The target is a DUF1579 domain-containing protein from Sphingobacterium.

Target sequence: MDQIAKQHLNHFIGTWDTDGIILETNNAPEVKIKGTDTYCWILDNSFLLHQANVMIGTSNSLTHEIIGYDVVRQHYSMQYYNNQGQSGFMNAILDNHLWTFTGTNLKFNGGFSKENNEFSGIWKQLTDHNIWSDFIHIKLTKR

Starting nanobody (VHH), numbered sequentially along the chain: DVQLQASGGGSVQAGGSLRLSCVASQNIKNFNEMGWYRQVPGSQRERVALIFGFLGIYAGSVEGRFTISRDNAKNSIYLQMNNLKPEDSAVYYCRALRKRTYWGQGTQVTVSS

Predicted complex (target, then binder):
């Protein structure tokens, strides 16, 4: 993996306590997210494995995500699989300490605290009239 | 323009199971949000289950009993409803979001005690 990309991904390494909320809407109340996110190097430090184990309300959500770096396209690649049989692909860009993860009509904006002991941001969805609306606020706190 | 067609409703006794299906007229791979809502007369539609990217999200009242899934090859999402209760009786609607909101026609679920 590209050395600079590897340095940036190293900030994720470890176990994090996760707190978040899915924002209320006219059709649904606010839902709390709580659990654990773990990042570790795999395959001789060629990829980063992200494992999420969170409760969304009272439902358990498990996700495995493999993170790499595409040197040609100058972005991070993210491939995920969950305990609901869903899989997909997202890209990520780091620009001036701001992480942006982008999927199909959804994106995340966030970053690390100064001490690299918190990672927080907002998942947004593209809604009617091409408006990006907040959907999930998330915070990871390093153990 | 996207059309959604919901089916699979019916009458069952409490403790029974049903599987709802929703077929889209376009490739569902391109939607960021797909889900199921339900409505009883006199109330707003409430979110029952939702696929948002890598997350499945459930209403508290259905957790552990209902499972949402998708089959991209069939352009379909499903709601497996197990251990049904009379309070699950409602008209169920599928919904998809891709820059706009699209609703299916409802399918009635009736659970008798």
């Amino acid at each position: 993996m590209d050395q600079i990309a590897k340095q940036h991904l190293n900030h994720f390494i470890g176990t994090w306590d996760t707190d978040g909320i899915i924002l209320e809407t006219n059709n649904a109340p606010e839902v709390k997210i709580k659990g654990t996110d773990t990042y570790c190097w795999i395959l001789d430090n060629s990829f980063l494995l992200h494992q999420a184990n969170v409760m969304i309300g009272t439902s358990n959500s498990l996700t495995h995500e493999i993170i790499g770096y595409d040197v040609v396209r100058q972005h991070y690649s993210m491939q995920y699989y969950n305990n609901q049989g869903q899989s997909g692909f997202m890209n990520a860009i780091l620009d001036n300490h701001l992480w942006t993860f982008t999927g199909t009509n959804l994106k995340f904006n966030g970053g690390f605290s100064k001490e690299n002991n918190e990672f927080s941001g907002i998942w947004k969805q593209l809604t009617d009239h091409n408006i990006w609306s907040d959907f999930i606020h998330i915070k990871l706190t390093k153990r | 323009d996207v059309q959604l067609q919901a089916s699979g409703g019916g009458s069952v006794q409490a403790g029974g199971s049903l599987r709802l299906s929703c077929v889209a007229s376009q490739n569902i791979k391109n939607f960021n949000e797909m889900g199921w809502y339900r409505q009883v007369p006199g109330s707003q539609r409430e979110r029952v289950a939702l696929i948002f990217g890598f997350l499945g999200i459930y209403a508290g009242s259905v957790e552990g009993r209902f499972t949402i899934s998708r089959d991209n090859a069939k352009n379909s999402i499903y709601l497996q409803m197990n251990n049904l209760k009379p309070e699950d009786s409602a008209v169920y609607y599928c919904r998809a979001l891709r820059k706009r909101t699209y609703w299916g026609q409802g399918t009635q679920v009736t659970v008798s005690s």

All structures and outcomes described here are computed rather than measured, with effects on binding inferred from models of the complex.

For the N30->H variant, predicted binding to the target persists unchanged. Binder N30, in CDR1, only grazes the target loop residues T104 and N105, and histidine does the same. The position appears to lie at the margin of the interface, where exchanging an amide for an imidazole ring matters little. The starting design remains the reference, the best design so far, on which each new variant is built and against which it is compared.

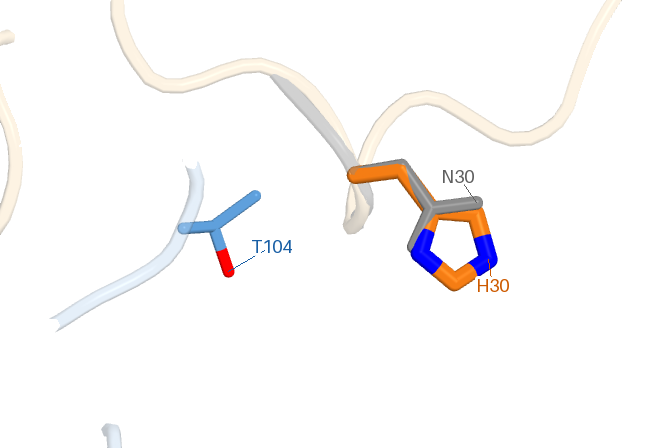
N30->H beside target T104, with the old side chain in gray, the new one in orange and target residues in blue. Only one of the repeated predictions is pictured each time, with dashes for its possible hydrogen bonds; the description keeps to bonds found in a majority of the models.

With N32->L, E33->S and F52->H together, the predicted verdict on binding is much worse. In the reference, binder N32 in CDR1 rests against target N105 and L106, and its neighbor E33 hydrogen-bonds to target Q125. Binder F52, in CDR2, lies against target L106, Q125, F135 and I136, a largely hydrophobic surface suited to a phenyl ring. The variant cannot be placed reliably on the target, so its contacts are unknown. Serine may be too short to reach Q125 and histidine too polar for that surface, but the three effects cannot be separated, and the substitutions are discarded.

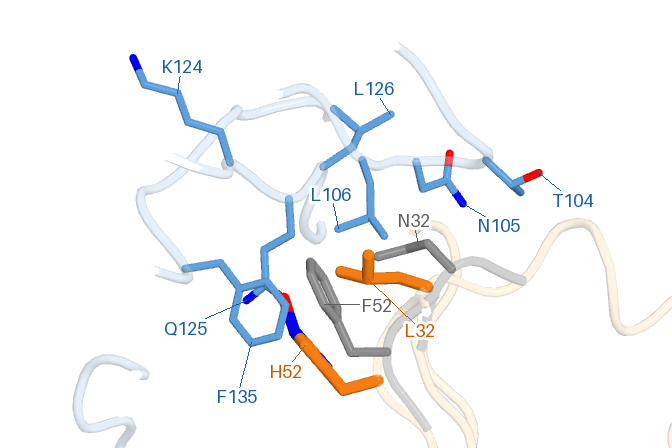
F52->H and N32->L with target T104, N105, L106, Q125 and F135 among the surrounding residues.

For G56->N, modelled binding improves relative to the reference. Lacking a side chain, binder G56 in CDR2 makes only glancing contact with target I56 and Q84. Asparagine lies against target Q84 and forms hydrogen bonds with both Q84 and Q86. Its amide can donate and accept hydrogen bonds, which suits these glutamines, and the gain plausibly comes from engaging a surface that glycine leaves almost unused. This design becomes the reference.

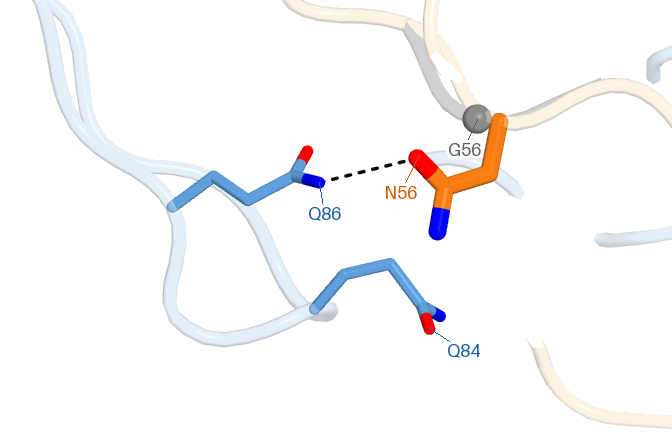
G56->N alongside target Q84 and Q86.

In the presence of F54->M, predicted binding appears essentially unaffected. Binder F54, in CDR2, sits against target Y80, M90 and W123, while its backbone hydrogen-bonds to target N82. Methionine preserves the backbone bond and the Y80 contact but meets target T63 in place of M90 and W123. Nearby, binder N56 loses its hydrogen bond to target Q84. A flexible hydrophobic chain seems an adequate replacement for the ring, though it offers no advantage here and is not retained.

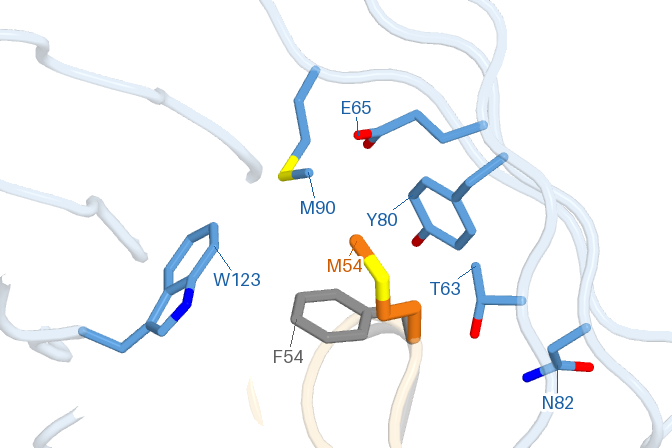
F54->M among target T63, E65, Y80, N82, M90 and W123.

The design carrying L55->F is expected to bind about as strongly as the reference. Binder L55, in CDR2, contacts target I56, whereas the larger phenylalanine lies against target W123 and I136, trading one hydrophobic contact for others. Binder I51 also picks up target Q86 and binder F54 picks up target T63, but the hydrogen bond from binder N56 to target Q84 is lost. These changes may roughly offset one another, and the reference stands.

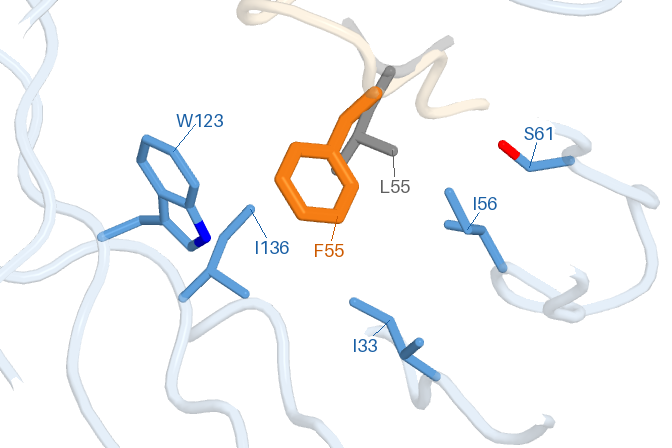
L55->F with target I33, I56, S61, W123 and I136.

Benchmarked against the reference, the N32->L variant ranks far lower for predicted binding. Binder N32 sits against target N105 and L106, and with leucine in its place the model finds no dependable binding arrangement. Leucine is similar in size to asparagine, but its side chain cannot form hydrogen bonds, so the amide may be needed beside this polar target loop or to hold CDR1 in shape. This substitution alone could account for the loss in the earlier triple design, which leaves the effects of E33->S and F52->H unresolved. N32 stays.

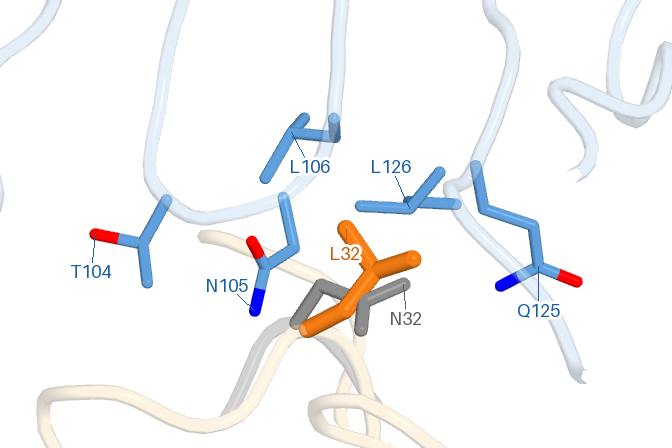
N32->L, with the variant laid onto the earlier design's pose, near target T104, N105, L106, Q125 and L126.

For the variant combining N32->L, G53->P and I57->L, binding to the target probably deteriorates sharply, according to the model. Besides the N32 contact with target N105 and L106, the changes affect two CDR2 residues: binder G53, which brushes target Y80 and Q86, and binder I57, which nestles against target I22 and F135. No trustworthy complex emerges. Because N32->L is highly damaging by itself, the result says little about the other two substitutions, and none is kept.

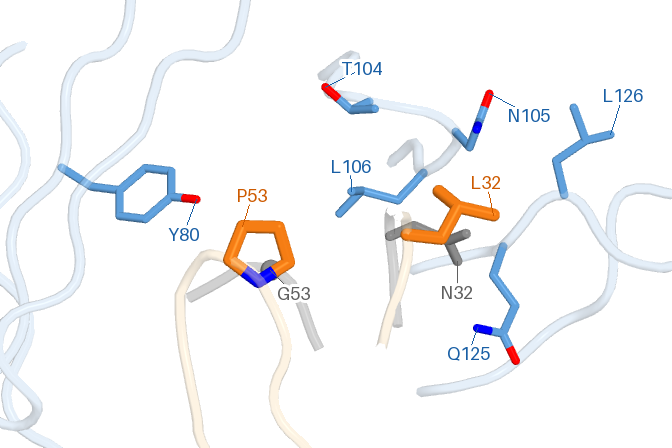
N32->L and G53->P, with the variant laid onto the earlier design's pose, near target Y80, T104, N105 and L106.

The computed verdict for G53->P with F54->M is that binding worsens greatly. The variant has no well-defined position on the target, so neither the light contact of binder residue 53 with target Y80 and Q86 nor the more extensive packing of residue 54 can be traced. Since F54->M alone is tolerated, proline is the likelier cause, although it is not tested separately. Glycine permits backbone angles that proline forbids, and losing that freedom could distort the CDR2 turn that presents residue 54 to target Y80 and N82. The reference is unchanged.

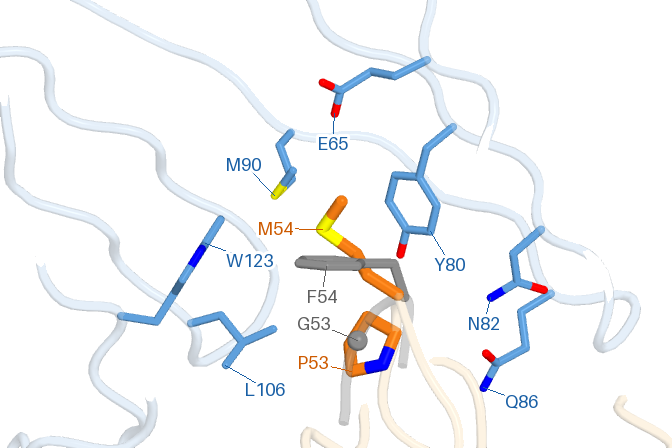
F54->M and G53->P near target Y80, N82, Q86, M90 and W123.

With K99->R, predicted binding holds steady relative to the reference. Binder K99, in CDR3, leans on target L126, and arginine does likewise. Both are long and positively charged, with an aliphatic stretch that can lie against leucine, which probably makes them interchangeable here. A hydrogen bond appears between binder N32 and target Q125 without an evident benefit, and lysine is retained.

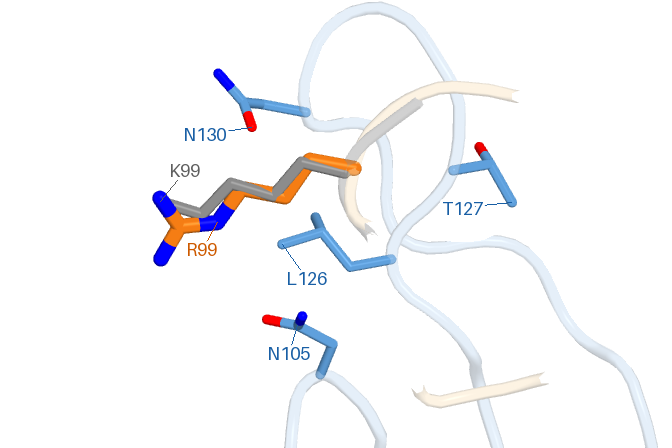
K99->R near target N105, L126, T127 and N130.

In the presence of F54->I and I57->L, modelled binding appears greatly diminished. The reference sets binder F54 against target Y80, M90 and W123, and binder I57 against target I22 and F135, but the variant's placement is too uncertain to assign contacts. Both substitutions preserve hydrophobicity while changing shape: position 54 gains a branch next to the backbone, and position 57 loses one. Either could spoil the fit, and this design cannot distinguish between them. Neither is carried forward.

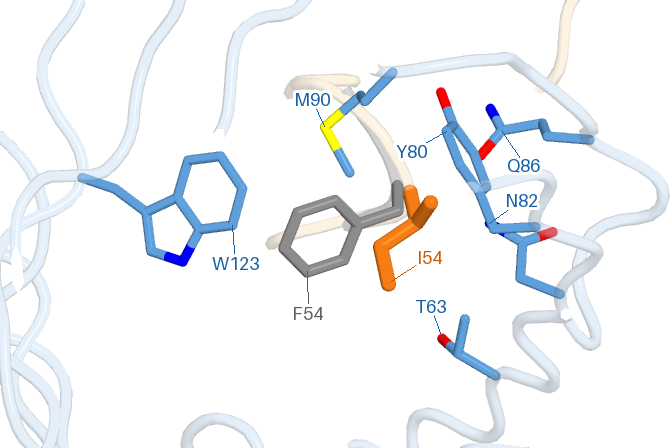
F54->I, with the variant laid onto the earlier design's pose, among target T63, Y80, N82, M90 and W123.

The binder carrying F54->M, L55->F and N56->I is predicted to bind more strongly than the reference. Binder M54 contacts target T63, Y80 and W123 and keeps the backbone hydrogen bond to N82, while binder F55 moves from target I56 to W123 and I136. At binder position 56, isoleucine gives up the hydrogen bonds to target Q84 and Q86 but still rests on Q84. In CDR1, binder N32 now contacts target T104 and hydrogen-bonds to its backbone, whereas binder E33 loses its bond to target Q125.

The first two substitutions are each neutral alone, so the gain may come from N56->I or from the three neighbors fitting together. In this setting the hydrogen bonds at position 56 are dispensable, which suggests that covering target Q84 may matter more than polarity. All three substitutions enter the new reference.

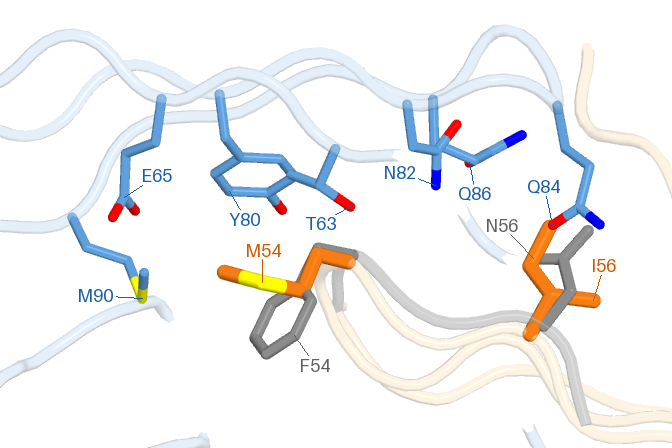
F54->M and N56->I with target T63, Y80, N82, Q84, Q86 and M90.

Set against the reference, the variant with E33->A and I57->L ranks much lower for computed binding. Binder E33 is only marginally in touch with target Q125 in this reference, and alanine makes no persistent contact. Leucine at binder position 57 keeps target I22 but no longer reaches F135, and binder N32 loses its packing against target T104. The missing F135 contact is a plausible cause, although a contribution from E33->A cannot be excluded. Both substitutions are dropped.

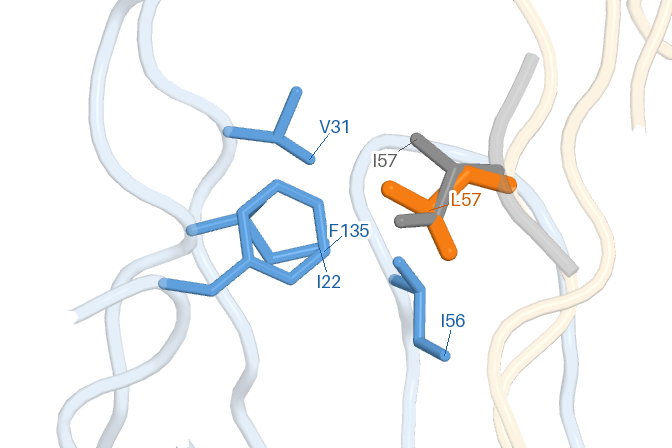
I57->L among target I22, V31, I56 and F135.

For the I57->L variant alone, predicted binding deteriorates substantially. Leucine again touches target I22 and misses F135. Binder N32 and framework residue E63 lose their hydrogen bonds to the backbones of target T104 and T58, respectively. Other contacts appear, from binder E33 to target Q125, binder M54 to target M90 and binder E63 to target S59, but they do not compensate.

Leucine and isoleucine differ only in where they branch, so this site seems to select for shape as well as hydrophobicity. The substitution could also explain the losses in the paired designs containing it, leaving F54->I and E33->A without verdicts of their own. Isoleucine is kept.

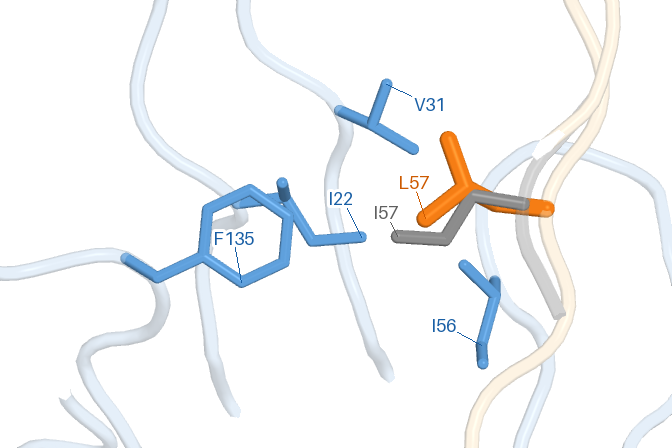
I57->L as a single substitution, with target I22, V31, I56 and F135.

With I56->V and L97->F in the binder, the predicted verdict is improved binding. Valine at binder position 56 preserves the contact with target Q84 using a smaller side chain. In CDR3, binder L97 only skims target N105, Q125, L126 and T127, whereas phenylalanine settles against N105, L126, T127 and D128. Binder E33 also regains its hydrogen bond to target Q125, and binder M54 contacts target M90. The broad ring probably covers a surface that leucine fills poorly, but neither substitution is tested alone, so the credit cannot be divided. Both are adopted into the reference.

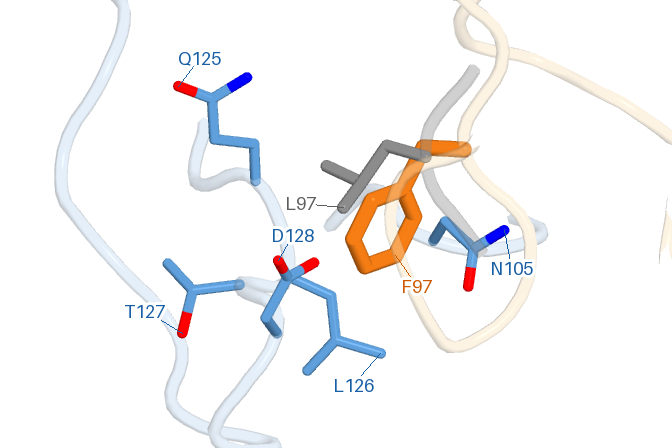
L97->F beside target N105, Q125, L126, T127 and D128.

For N32->L, M54->R and K99->G together, modelled binding falls far below that of the reference. Leucine at binder position 32 still touches target T104 but loses the hydrogen bond to its backbone and the contact with L106, consistent with a need for the amide. Arginine at binder position 54 keeps target Y80 and the backbone bond to N82 but loses M90 and W123, a nonpolar surface presumably ill suited to a charge. Binder K99 only brushes target N105, T127 and D128, and glycine remains loosely near the latter two.

Elsewhere, binder F55 loses target I33, binder E63 loses its hydrogen bond to target S59, and binder R70 loses target Q86. N32->L is already damaging alone in an earlier reference, so the cost of the other two substitutions is uncertain. None is retained.

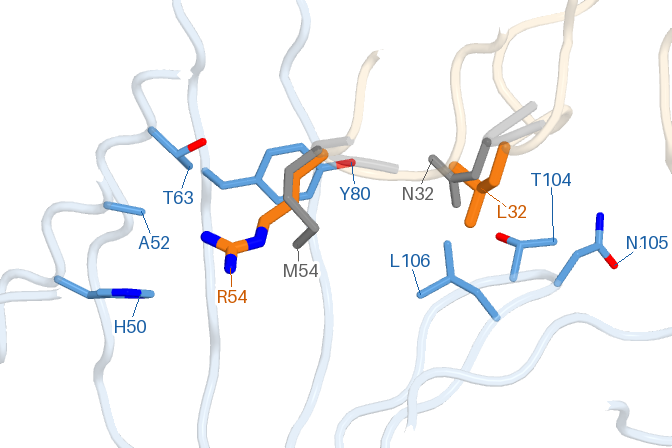
M54->R and N32->L near target T63, Y80, T104, N105 and L106.

The best design overall carries F54->M, L55->F, G56->V and L97->F relative to the start. It is predicted to bind far better than the starting nanobody, and its interface is modelled with confidence.

Final sequence: DVQLQASGGGSVQAGGSLRLSCVASQNIKNFNEMGWYRQVPGSQRERVALIFGMFVIYAGSVEGRFTISRDNAKNSIYLQMNNLKPEDSAVYYCRAFRKRTYWGQGTQVTVSS

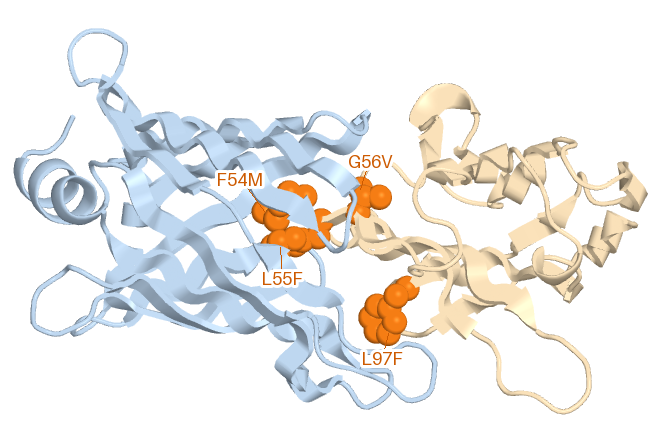
The whole final complex, with the target in pale blue, the binder in pale orange and the side chains that differ from the start as orange spheres.

The predictions favor a binder whose CDR2 lays hydrophobic side chains across the target's strands. Binder F52 covers target L106, Q125, F135 and I136, and binder I57 fits against target I22 and F135, where even leucine is strongly disfavored. Position 54 accepts phenylalanine or methionine against target Y80, M90 and W123, with its backbone bonded to N82. Position 55 accepts leucine or phenylalanine, the latter reaching target I33, W123 and I136. Position 56 does better with a side chain on target Q84 than with glycine: asparagine helps alone, and isoleucine and valine feature in improved combinations.

Around this core, the models favor asparagine at binder position 32, bonded to the backbone of target T104, and the best design places an aromatic ring at position 97 against target N105 and L126 to D128. It also keeps hydrogen bonds from binder E33 to target Q125, binder T101 to target D128, binder E63 to target T58 and S59, and the backbones of binder R45 and R47 to target N27, although their individual importance is untested. Binder positions 30 and 99 tolerate the conservative changes tried. The clearest things to avoid are leucine at positions 32 and 57 and, probably, proline at 53. Histidine at 52, isoleucine or arginine at 54, small residues at 33 and glycine at 99 occur only alongside a damaging substitution, so their own effects remain open.